# Fitting an antibody to PPT2, mutation by mutation

A tryptophan, the bulkiest of amino acids, sits in a helix of human lysosomal thioesterase PPT2, near loops dotted with proline and glycine. PPT2 was the target of this design run, in which a script mutated an antibody Fv and each variant was compared with the running best. All structures and binding outcomes here are computer predictions, with nothing measured at the bench.

The target: SYKPVIVVHGLFDSSYSFRHLLEYINETHPGTVVTVLDLFDGRESLRPLWEQVQGFREAVVPIMAKAPQGVHLICYSQGGLVCRALLSVMDDHNVDSFISLSSPQMGQYGDTDYLKWLFPTSMRSNLYRICYSPWGQEFSICNYWHDPHHDDLYLNASSFLALINGERDHPNATVWRKNFLRVGHLVLIGGPDDGVITPWQSSFFGFYDANETVLEMEEQLVYLRDSFGLKTLLARGAIVRCPMAGISHTAWHSNRTLYETCIEPWLS

The starting antibody: VH: QVQLVQSGAEVKKPGSSVKVSCKASGGTFSNYAISWVRQAPGQGLEYLGYIIPDYGTANYNEKFKGRVTITADKSTSTAYMELSSLRSEDTAVYYCARGSKYFDWTPYYMDVWGQGTMVTVSS VL: DVVMTQSPLSLPVTLGQPASISCRSSQSLVHSDGNTYLYWFQQRPGQSPRRLIYKVSNRDSGVPDRFSGSGSGTDFTLKISRVEAEDVGVYYCMQGTYWPPTFGQGTKLEIK

Here is the predicted structure of the unmutated complex.
């Protein structure tokens, strides 16, 4: 039988968005128990990411307990950051495949409609003034805002991303790395036509340098220092990179070719 | 200086399949998007799809409704495009082109093109 | 699919004179990263396409400076300041902002 699958949604999202993904799993892996976590829906997805991590942790514990052989995580967009933090803070997780579906793993530096809705006069060049304040850090979007032109502010003010990436010292960093390394596979999915994740390579742990040139995962300081285990996972053969063009941000969980190519092989 | 060399011209009957090859030499292959584009006689250009050989990831223009399959063999630096259930309107020159590296940010760059392969579909 | 419309479809030009080719998209080509992925290709008779211009206005290596690209949003132009005999061929615009990439119909440039 197949391992249970836990699905974690993104910003302004709900469990209904995954109806097509559920169909694909049922067709290829009949009998798989799939749970789409119905927490922090809609506007609640703006709550601080550490708060969301705590709530999702409480929800996954009984699911993992019922499946001693392990579980898989499929985590979409903002949900991929929640899941990565979850894997770091849980010393007893049994996740085999962590499937990160177009998630801003190294952060976001792009204008989006939901940012304009939340902060109407902002642009990516000035959003650091809001996001790198204590008030701004109360919004999930700001928890992973990563302005490459104000890296000193990011490193000092980020209450979430700089911590889970090991970019700022934290007493739990060694334990978090150990916990994250227990994952069987890290499956990174994304592509150039996403339209929301900026740079789209953030889904693969790439990101801008100060000149807005994208550096690949292997060029990032957090990889080179192995701050949270990326270098170790890559050396172990545990990182799968599955880039696919032609898929917009809202279509990653409803594209059959994407599922068959990038997701299906990892749902053992 | 990378070069893309394609297989020779083909004549096919309607309903059959064709598989066109595209071999890279003089440069890197496997970490680039390898795109396929066709041009019917006297007509414009039409994008078919791509593959990134390192990852085996491919995507296709929906217009071909599952008739196109793009694959690659990293050991021989060769990409393949197979078009099935051929129709007379599939008569065209088929080009491969090297796109961006998968982490470049200039999608669909197609800066190096093969010489083209004429595929003729007639009874 | 994004529709790319070129005009004129046929462009006879006297040697040494300027030429201008228009390309219009059915929707804005501005990507979420702020770039506009609009390309120009040249196809000489009997040859494969050759990229001339990437991201609206950037000339490829080896492309003469008499070629220039401009435009924004939905409206783009390729200009040749002084047409030479070697410029004969068909010119295509292409968008790469939205899947799938799509081409204009082509503009056939001929010497009068």
């Amino acid at each position: 039988s197949y391992k249970p699958v836990i699905v974690v949604h993104g910003l302004f999202d709900s469990s209904y968005s995954f109806r097509h993904l559920l169909e694909y799993i049922n067709e290829t892996h009949p009998g798989t128990v799939v749970t789409v976590l119905d927490l922090f829906d809609g506007r609640e997805s703006l709550r601080p990411l550490w708060e969301q991590v705590q709530g999702f942790r409480e929800a996954v514990v009984p699911i993992m307990a019922k499946a001693p052989q392990g579980v898989h995580l499929i985590c979409y967009s903002q949900g991929g950051l929640v899941c990565r933090a979850l894997l770091s803070v849980m010393d007893d997780h049994n996740v085999d495949s962590f499937i990160s579906l177009s998630s801003p793993q190294m952060g976001q530096y792009g204008d989006t409609d939901y940012l304009k809705w939340l902060f109407p006069t902002s642009m990516r060049s000035n959003l650091y003034r809001i996001c790198y304040s204590p008030w701004g850090q109360e919004f999930s979007i700001c928890n992973y805002w990563h302005d490459p032109h104000h890296d000193d502010l990011y490193l000092n003010a980020s209450s979430f991303l700089a911590l889970i990436n090991g970019e700022r010292d934290h007493p739990n960093a060694t334990v978090w790395r150990k916990n994250f390394l227990r994952v069987g596979h890290l499956v990174l999915i994304g592509g150039p036509d996403d339209g929301v994740i900026t740079p789209w390579q953030s889904s693969f742990f790439g990101f801008y340098d100060a000149n807005e040139t994208v550096l690949e995962m292997e060029e990032q300081l957090v990889y080179l220092r192995d701050s949270f285990g990326l270098k170790t996972l890559l050396a172990r053969g545990a990182i799968v990179r599955c880039p696919m063009a032609g898929i917009s941000h809202t279509a990653w969980h409803s594209n059959r070719t994407l599922y068959e190519t990038c997701i299906e092989p990892w749902l053992s | 200086q990378v070069q893309l060399v394609q297989s020779g011209a083909e004549v096919k009957k309607p309903g059959s399949s064709v598989k066109v090859s595209c071999k890279a030499s003089g440069g890197t292959f496997s970490n680039y998007a390898i795109s396929w584009v066709r041009q019917a006689p006297g007509q414009g250009l039409e994008y078919l799809g791509y593959i990134i050989p390192d990852y085996g990831t491919a995507n296709y223009n929906e217009k071909f409704k599952g008739r196109v399959t793009i694959t690659a063999d990293k050991s021989t630096s060769t990409a393949y495009m197979e078009l099935s259930s051929l129709r007379s309107e599939d008569t065209a020159v088929y080009y491969c082109a090297r796109g961006s590296k998968y982490f470049d940010w200039t999608p669909y760059y197609m800066d190096v093109w093969g010489q083209g392969t004429m595929v003729t579909v007639s009874s | 699919d994004v529709v790319m419309t070129q005009s004129p479809l046929s462009l006879p030009v006297t040697l040494g004179q300027p030429a201008s080719i228009s390309c219009r998209s059915s929707q804005s080509l501005v990507h979420s990263d702020g770039n506009t992925y609009l390309y120009w290709f040249q196809q000489r008779p009997g040859q494969s396409p050759r990229r001339l211009i990437y991201k609206v206005s950037n000339r490829d290596s080896g492309v003469p400076d008499r070629f220039s690209g401009s435009g924004s949003g939905t409206d783009f132009t390729l200009k040749i300041s002084r047409v030479e005999a070697e410029d004969v061929g068909v010119y295509y615009c292409m968008q790469g902002t939205y899947w799938p990439p799509t081409f204009g119909q082509g503009t056939k440039l001929e010497i009068k």

Antibody residues are marked VH or VL and numbered sequentially along each chain; unmarked residues belong to PPT2. The starting antibody had no reliable modelled position on the target.

## 1. VH Asn31Arg/Asp54Ile

VH Asn31Arg/Asp54Ile was predicted to be neutral, faring as poorly as the start. It added a positive charge to CDR-H1 and replaced an acid in CDR-H2 with a hydrophobic side chain, but no dependable interface emerged.

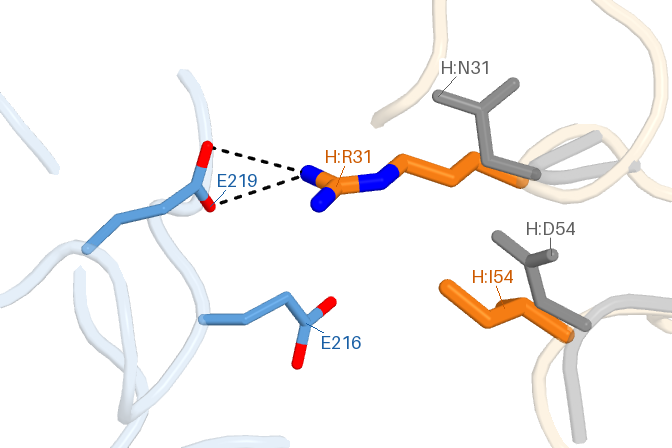
VH Asn31Arg/Asp54Ile near Glu216 and Glu219, with the old antibody overlaid on the new pose, old side chains gray, new ones orange and target residues blue. Dashes in these pictures mark polar contacts in a single prediction; a bond that most other predictions lack is treated as absent in the text.

## 2. VH Asp54Ile/Ala58Pro

The prediction was equally poor for VH Asp54Ile/Ala58Pro. Pairing the isoleucine with a backbone-constraining proline in CDR-H2 left the antibody's placement uncertain.

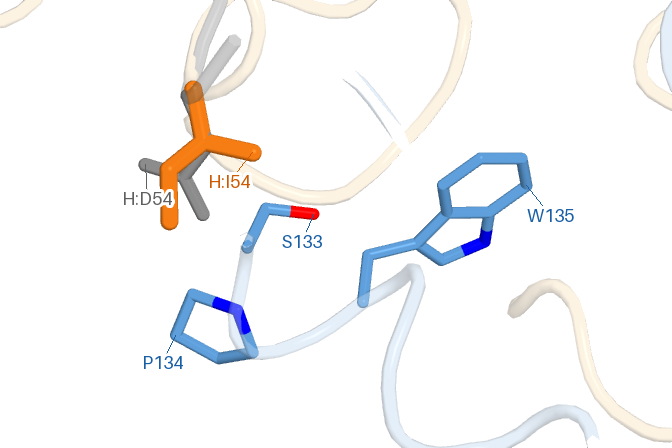
VH Asp54Ile near Ser133, Pro134 and Trp135, with the old antibody overlaid on the new pose.

## 3. VH Thr57Trp

VH Thr57Trp made no predicted difference. A large aromatic ring at this CDR-H2 position yielded no trustworthy contacts, and the start remained the running best.

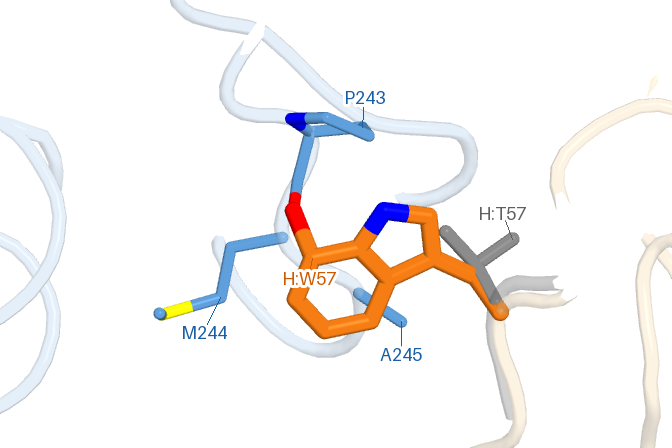
VH Thr57Trp near Pro243, Met244 and Ala245, with the old antibody overlaid on the new pose.

## 4. VH Tyr102Trp/Trp105Ser and VL Ser32Thr

VH Tyr102Trp/Trp105Ser with VL Ser32Thr came out far ahead in the prediction and became the running best.

The antibody now had a defined position. In CDR-H3, VH Trp102 lay against Trp200, Phe204 and Pro243, a nonpolar cluster well suited to a broad indole ring. VH Ser105 made no lasting contact, while VL Thr32 in CDR-L1 rested on Gly195. The new tryptophan is a plausible driver, although removing bulk at VH 105 may also have mattered.

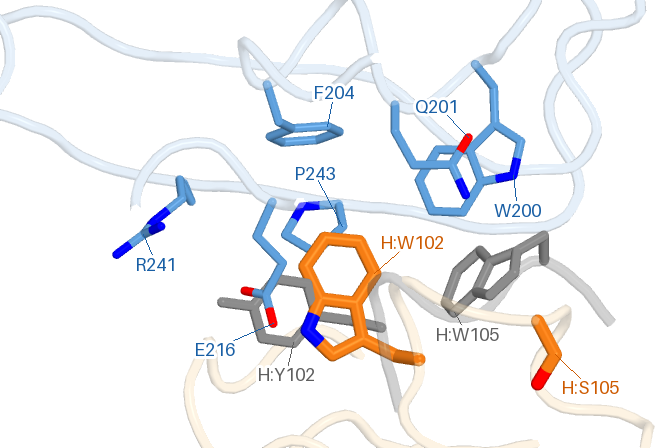
VH Tyr102Trp/Trp105Ser with target residues including Trp200, Phe204 and Pro243.

## 5. VH Asp54Ile/Trp102Tyr and VL Thr32Ser

VH Asp54Ile/Trp102Tyr with VL Thr32Ser was predicted to be strongly deleterious and was discarded.

With two of the previous mutations undone, the model could no longer place the antibody reliably, despite retaining VH Ser105. Tyrosine may cover the Trp200 cluster less well than tryptophan, but the accompanying mutations prevent a firm assignment.

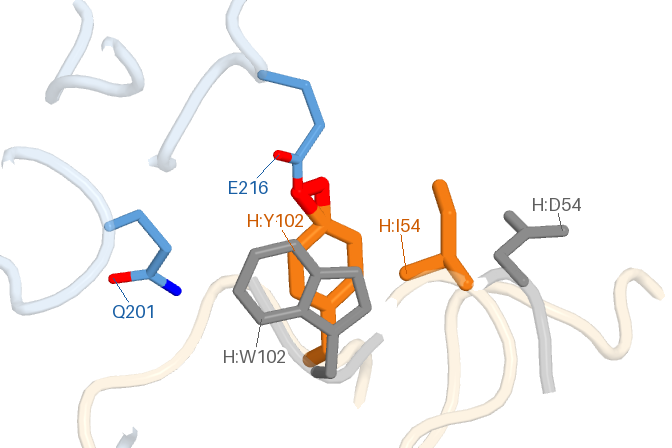
VH Asp54Ile/Trp102Tyr near Gln201 and Glu216, with the old antibody overlaid on the new pose.

## 6. VH Asp54Glu/Thr106Leu and VL Thr32Ser

VH Asp54Glu/Thr106Leu with VL Thr32Ser finished about level in the prediction, so variant 4 stayed.

VL Ser32 kept the Gly195 contact and added a hydrogen bond to its backbone. VH Leu106 newly reached Pro192, and VH 54 remained unengaged. Since serine was tolerated at VL 32 here, losing VH Trp102 looks the likelier cause of variant 5's collapse.

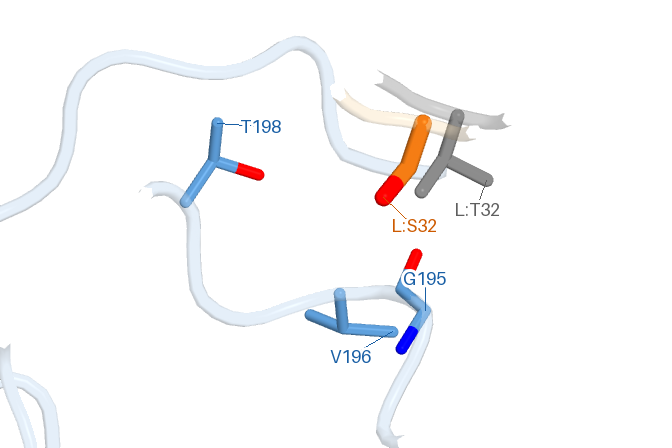
VL Thr32Ser beside Gly195, Val196 and Thr198.

## 7. VH Asp54Glu and VL Thr32Tyr

The predicted effect of VH Asp54Glu with VL Thr32Tyr was positive, and both were carried forward.

Where threonine had met only Gly195, VL Tyr32 spread across Asp194, Gly195 and Val196 and hydrogen-bonded to the backbones of Gly195 and Ile197. Glycine leaves the main chain accessible, which probably suits a flat ring. VH Glu54 made no persistent contact, though nearby VH Thr57 gained one with Thr261. The contacts point toward the tyrosine without isolating it.

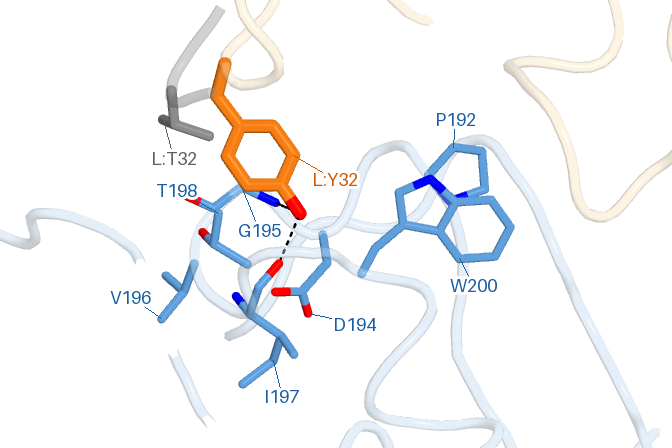
VL Thr32Tyr beside the target stretch from Asp194 to Thr198.

## 8. VH Tyr50Phe/Thr57Gln/Asn59Val

VH Tyr50Phe/Thr57Gln/Asn59Val was predicted to destabilize the complex severely, leaving variant 7 in place.

All three original CDR-H2 residues had hydrogen-bonded to target backbone: VH Tyr50 and VH Asn59 at Ala245, VH Thr57 at Pro243. Together they had also covered Cys242 through Ala245. Phenylalanine and valine lack polar side-chain groups, and glutamine holds its own farther out than threonine. Disrupting this network could explain why no convincing pose survived, though each mutation's share is unknown.

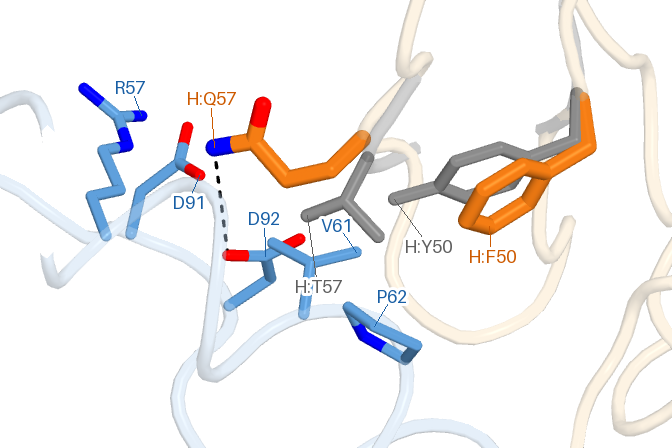
VH Tyr50Phe/Thr57Gln near PPT2's Arg57, Val61 and Asp91, with the old antibody overlaid on the new pose.

## 9. VH Thr57Val and VL Tyr32Ser

VH Thr57Val with VL Tyr32Ser came out behind in the prediction and was dropped.

Valine resembles threonine in shape but has no hydroxyl. VH Val57 touched Met244, giving up the Pro243 hydrogen bond and the packing against Cys242, Pro243 and Thr261. Meanwhile, VL Ser32 retreated to Gly195 alone. Either loss, or both, could account for the decline.

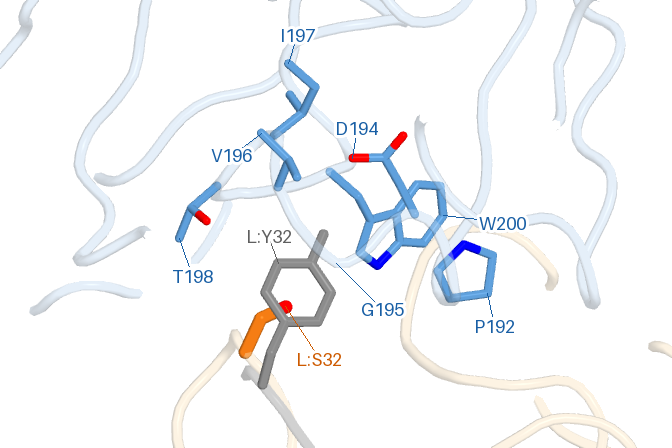
VL Tyr32Ser beside Asp194, Gly195, Val196 and Ile197.

## 10. VH Ala33Tyr and VL His31Arg/Tyr32Phe

VH Ala33Tyr with VL His31Arg/Tyr32Phe was predicted to be beneficial, and all three entered the running best.

In CDR-H1, VH Tyr33 reached Ala245, which the short alanine had not. VL Arg31 preserved histidine's hydrogen bond to the Pro192 backbone and added packing and a salt bridge with Asp193. VL Phe32 lost tyrosine's hydrogen bonds and kept only Gly195. The charge pair and added ring may have outweighed that loss, or those bonds may have been worth little.

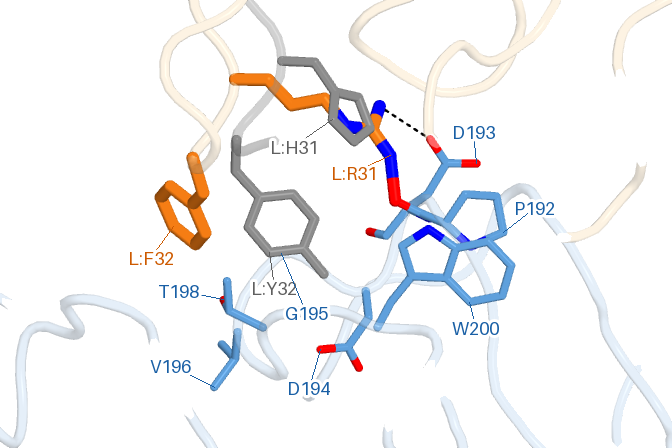
VL His31Arg/Tyr32Phe with target residues including Pro192, Asp193 and Gly195.

## 11. VH Gly56Ser and VL Asp33Thr

For VH Gly56Ser with VL Asp33Thr, the predicted effect was negative, and neither was kept.

Both original residues had lacked steady contacts; VH Ser56 merely grazed Thr261, as VL Thr33 did Thr198. Elsewhere, VH Pro107 replaced VH Tyr108 against Ala245, VH Lys65 bonded to Thr257, and VL Phe32 met Asp111. These shifts do not clearly explain the setback.

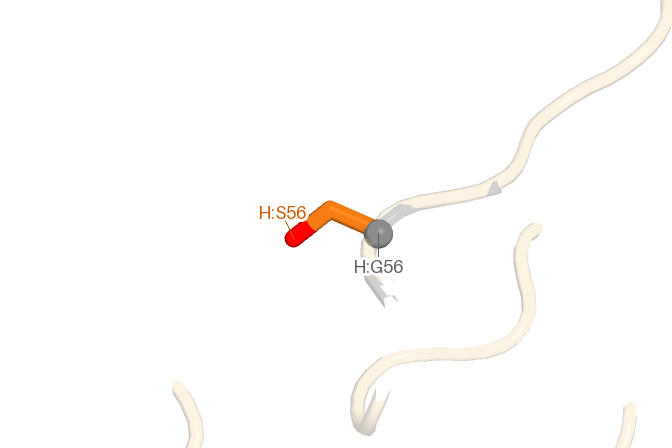
VH Gly56Ser, with no target residue close enough to draw.

## 12. VH Asn31Thr and VL Phe32Tyr

VH Asn31Thr with VL Phe32Tyr left the prediction essentially unchanged, and variant 10 stood.

VH 31 stayed off the interface. VL Tyr32 added contacts with Val196 and Thr198 and a hydrogen bond to the Ile197 backbone. VL Arg31 settled against Pro192, while VH Thr57 lost Thr261. A hydrogen bond that replaces one to water often gains little, which may apply here.

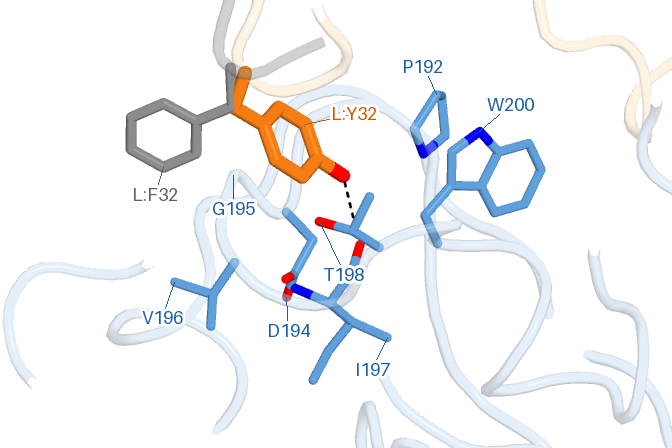
VL Phe32Tyr beside Gly195, Val196, Ile197 and Thr198.

## 13. VH Asn31Ser and VL Phe32Tyr

VH Asn31Ser with VL Phe32Tyr was predicted to be roughly neutral and was not retained.

VH Ser31 found no stable partner, and VL Tyr32 again added Val196 and the Ile197 bond. Among other shifts, VH Pro107 took over from VH Tyr108 at Ala245, making that exchange a weak explanation for variant 11.

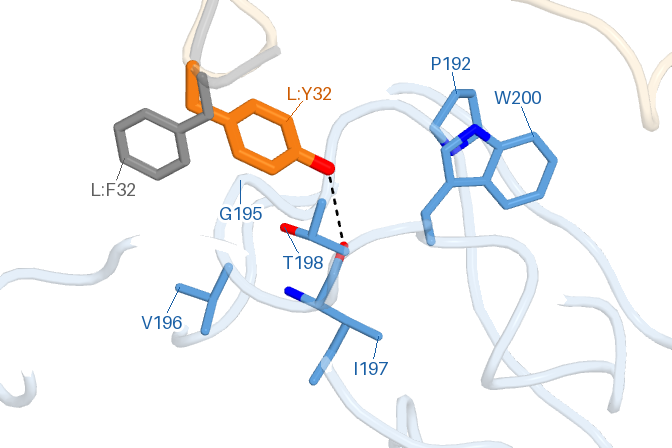
VL Phe32Tyr near Gly195, Val196 and Ile197.

## 14. VH Pro107Ala and VL Phe32Tyr

VH Pro107Ala with VL Phe32Tyr came out about even in the prediction, so the running best held.

In CDR-H3, VH Ala107 brushed Pro192, where proline had made no steady contact. VH Tyr108 gained a bond to the Gly246 backbone, and VH Thr57 lost Thr261. VL Tyr32 once more bonded to Ile197 without a net advantage, suggesting that its hydroxyl was dispensable.

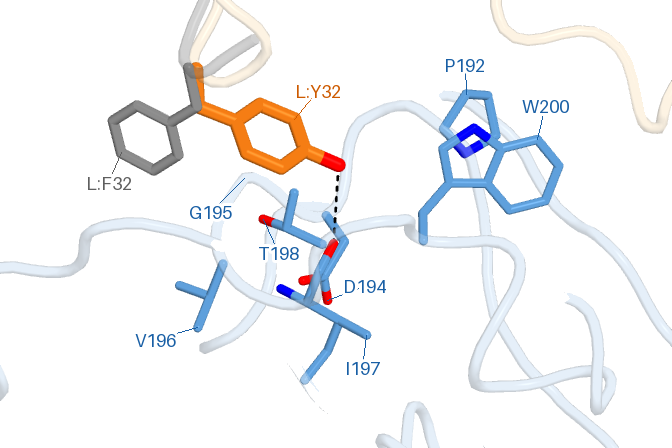
VL Phe32Tyr alongside the target segment from Asp194 to Thr198.

## What PPT2 wants from a binder

Variant 10 was the overall best, far ahead of the start in the prediction. It carried VH Ala33Tyr/Asp54Glu/Tyr102Trp/Trp105Ser and VL His31Arg/Ser32Phe.

Its sequence: VH: QVQLVQSGAEVKKPGSSVKVSCKASGGTFSNYYISWVRQAPGQGLEYLGYIIPEYGTANYNEKFKGRVTITADKSTSTAYMELSSLRSEDTAVYYCARGSKWFDSTPYYMDVWGQGTMVTVSS VL: DVVMTQSPLSLPVTLGQPASISCRSSQSLVRFDGNTYLYWFQQRPGQSPRRLIYKVSNRDSGVPDRFSGSGSGTDFTLKISRVEAEDVGVYYCMQGTYWPPTFGQGTKLEIK

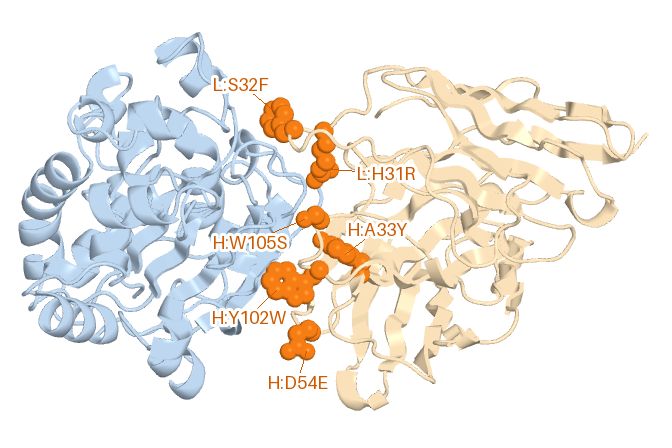
The final complex, with PPT2 pale blue, the antibody pale orange and side chains that differ from the start as orange spheres.

Although mutations mostly came in groups, the predictions favor three anchors. The first is a large aromatic at VH 102, where tryptophan met Trp200, Phe204, Arg241 and Pro243, supported by VH Phe103 against Gln201 and Glu216.

The second is hydrogen bonding to the backbone of Pro243 and Ala245 through VH Tyr50, VH Thr57 and VH Asn59. Around them, VH Tyr33, VH Ile52, VH Tyr55, VH Tyr108 and VL Trp99 supplied nonpolar surface along Arg241 to Gly246.

The third lies in CDR-L1: a positive charge at VL 31 facing Asp193, and either phenylalanine or tyrosine at VL 32 over Gly195.

The predictions disfavor combinations that shrink VH 102, strip CDR-H2 of its hydrogen-bonding groups or trade the VL 32 ring for serine, as well as VH Gly56Ser paired with VL Asp33Thr. Extra contacts alone were no guarantee of better predicted binding.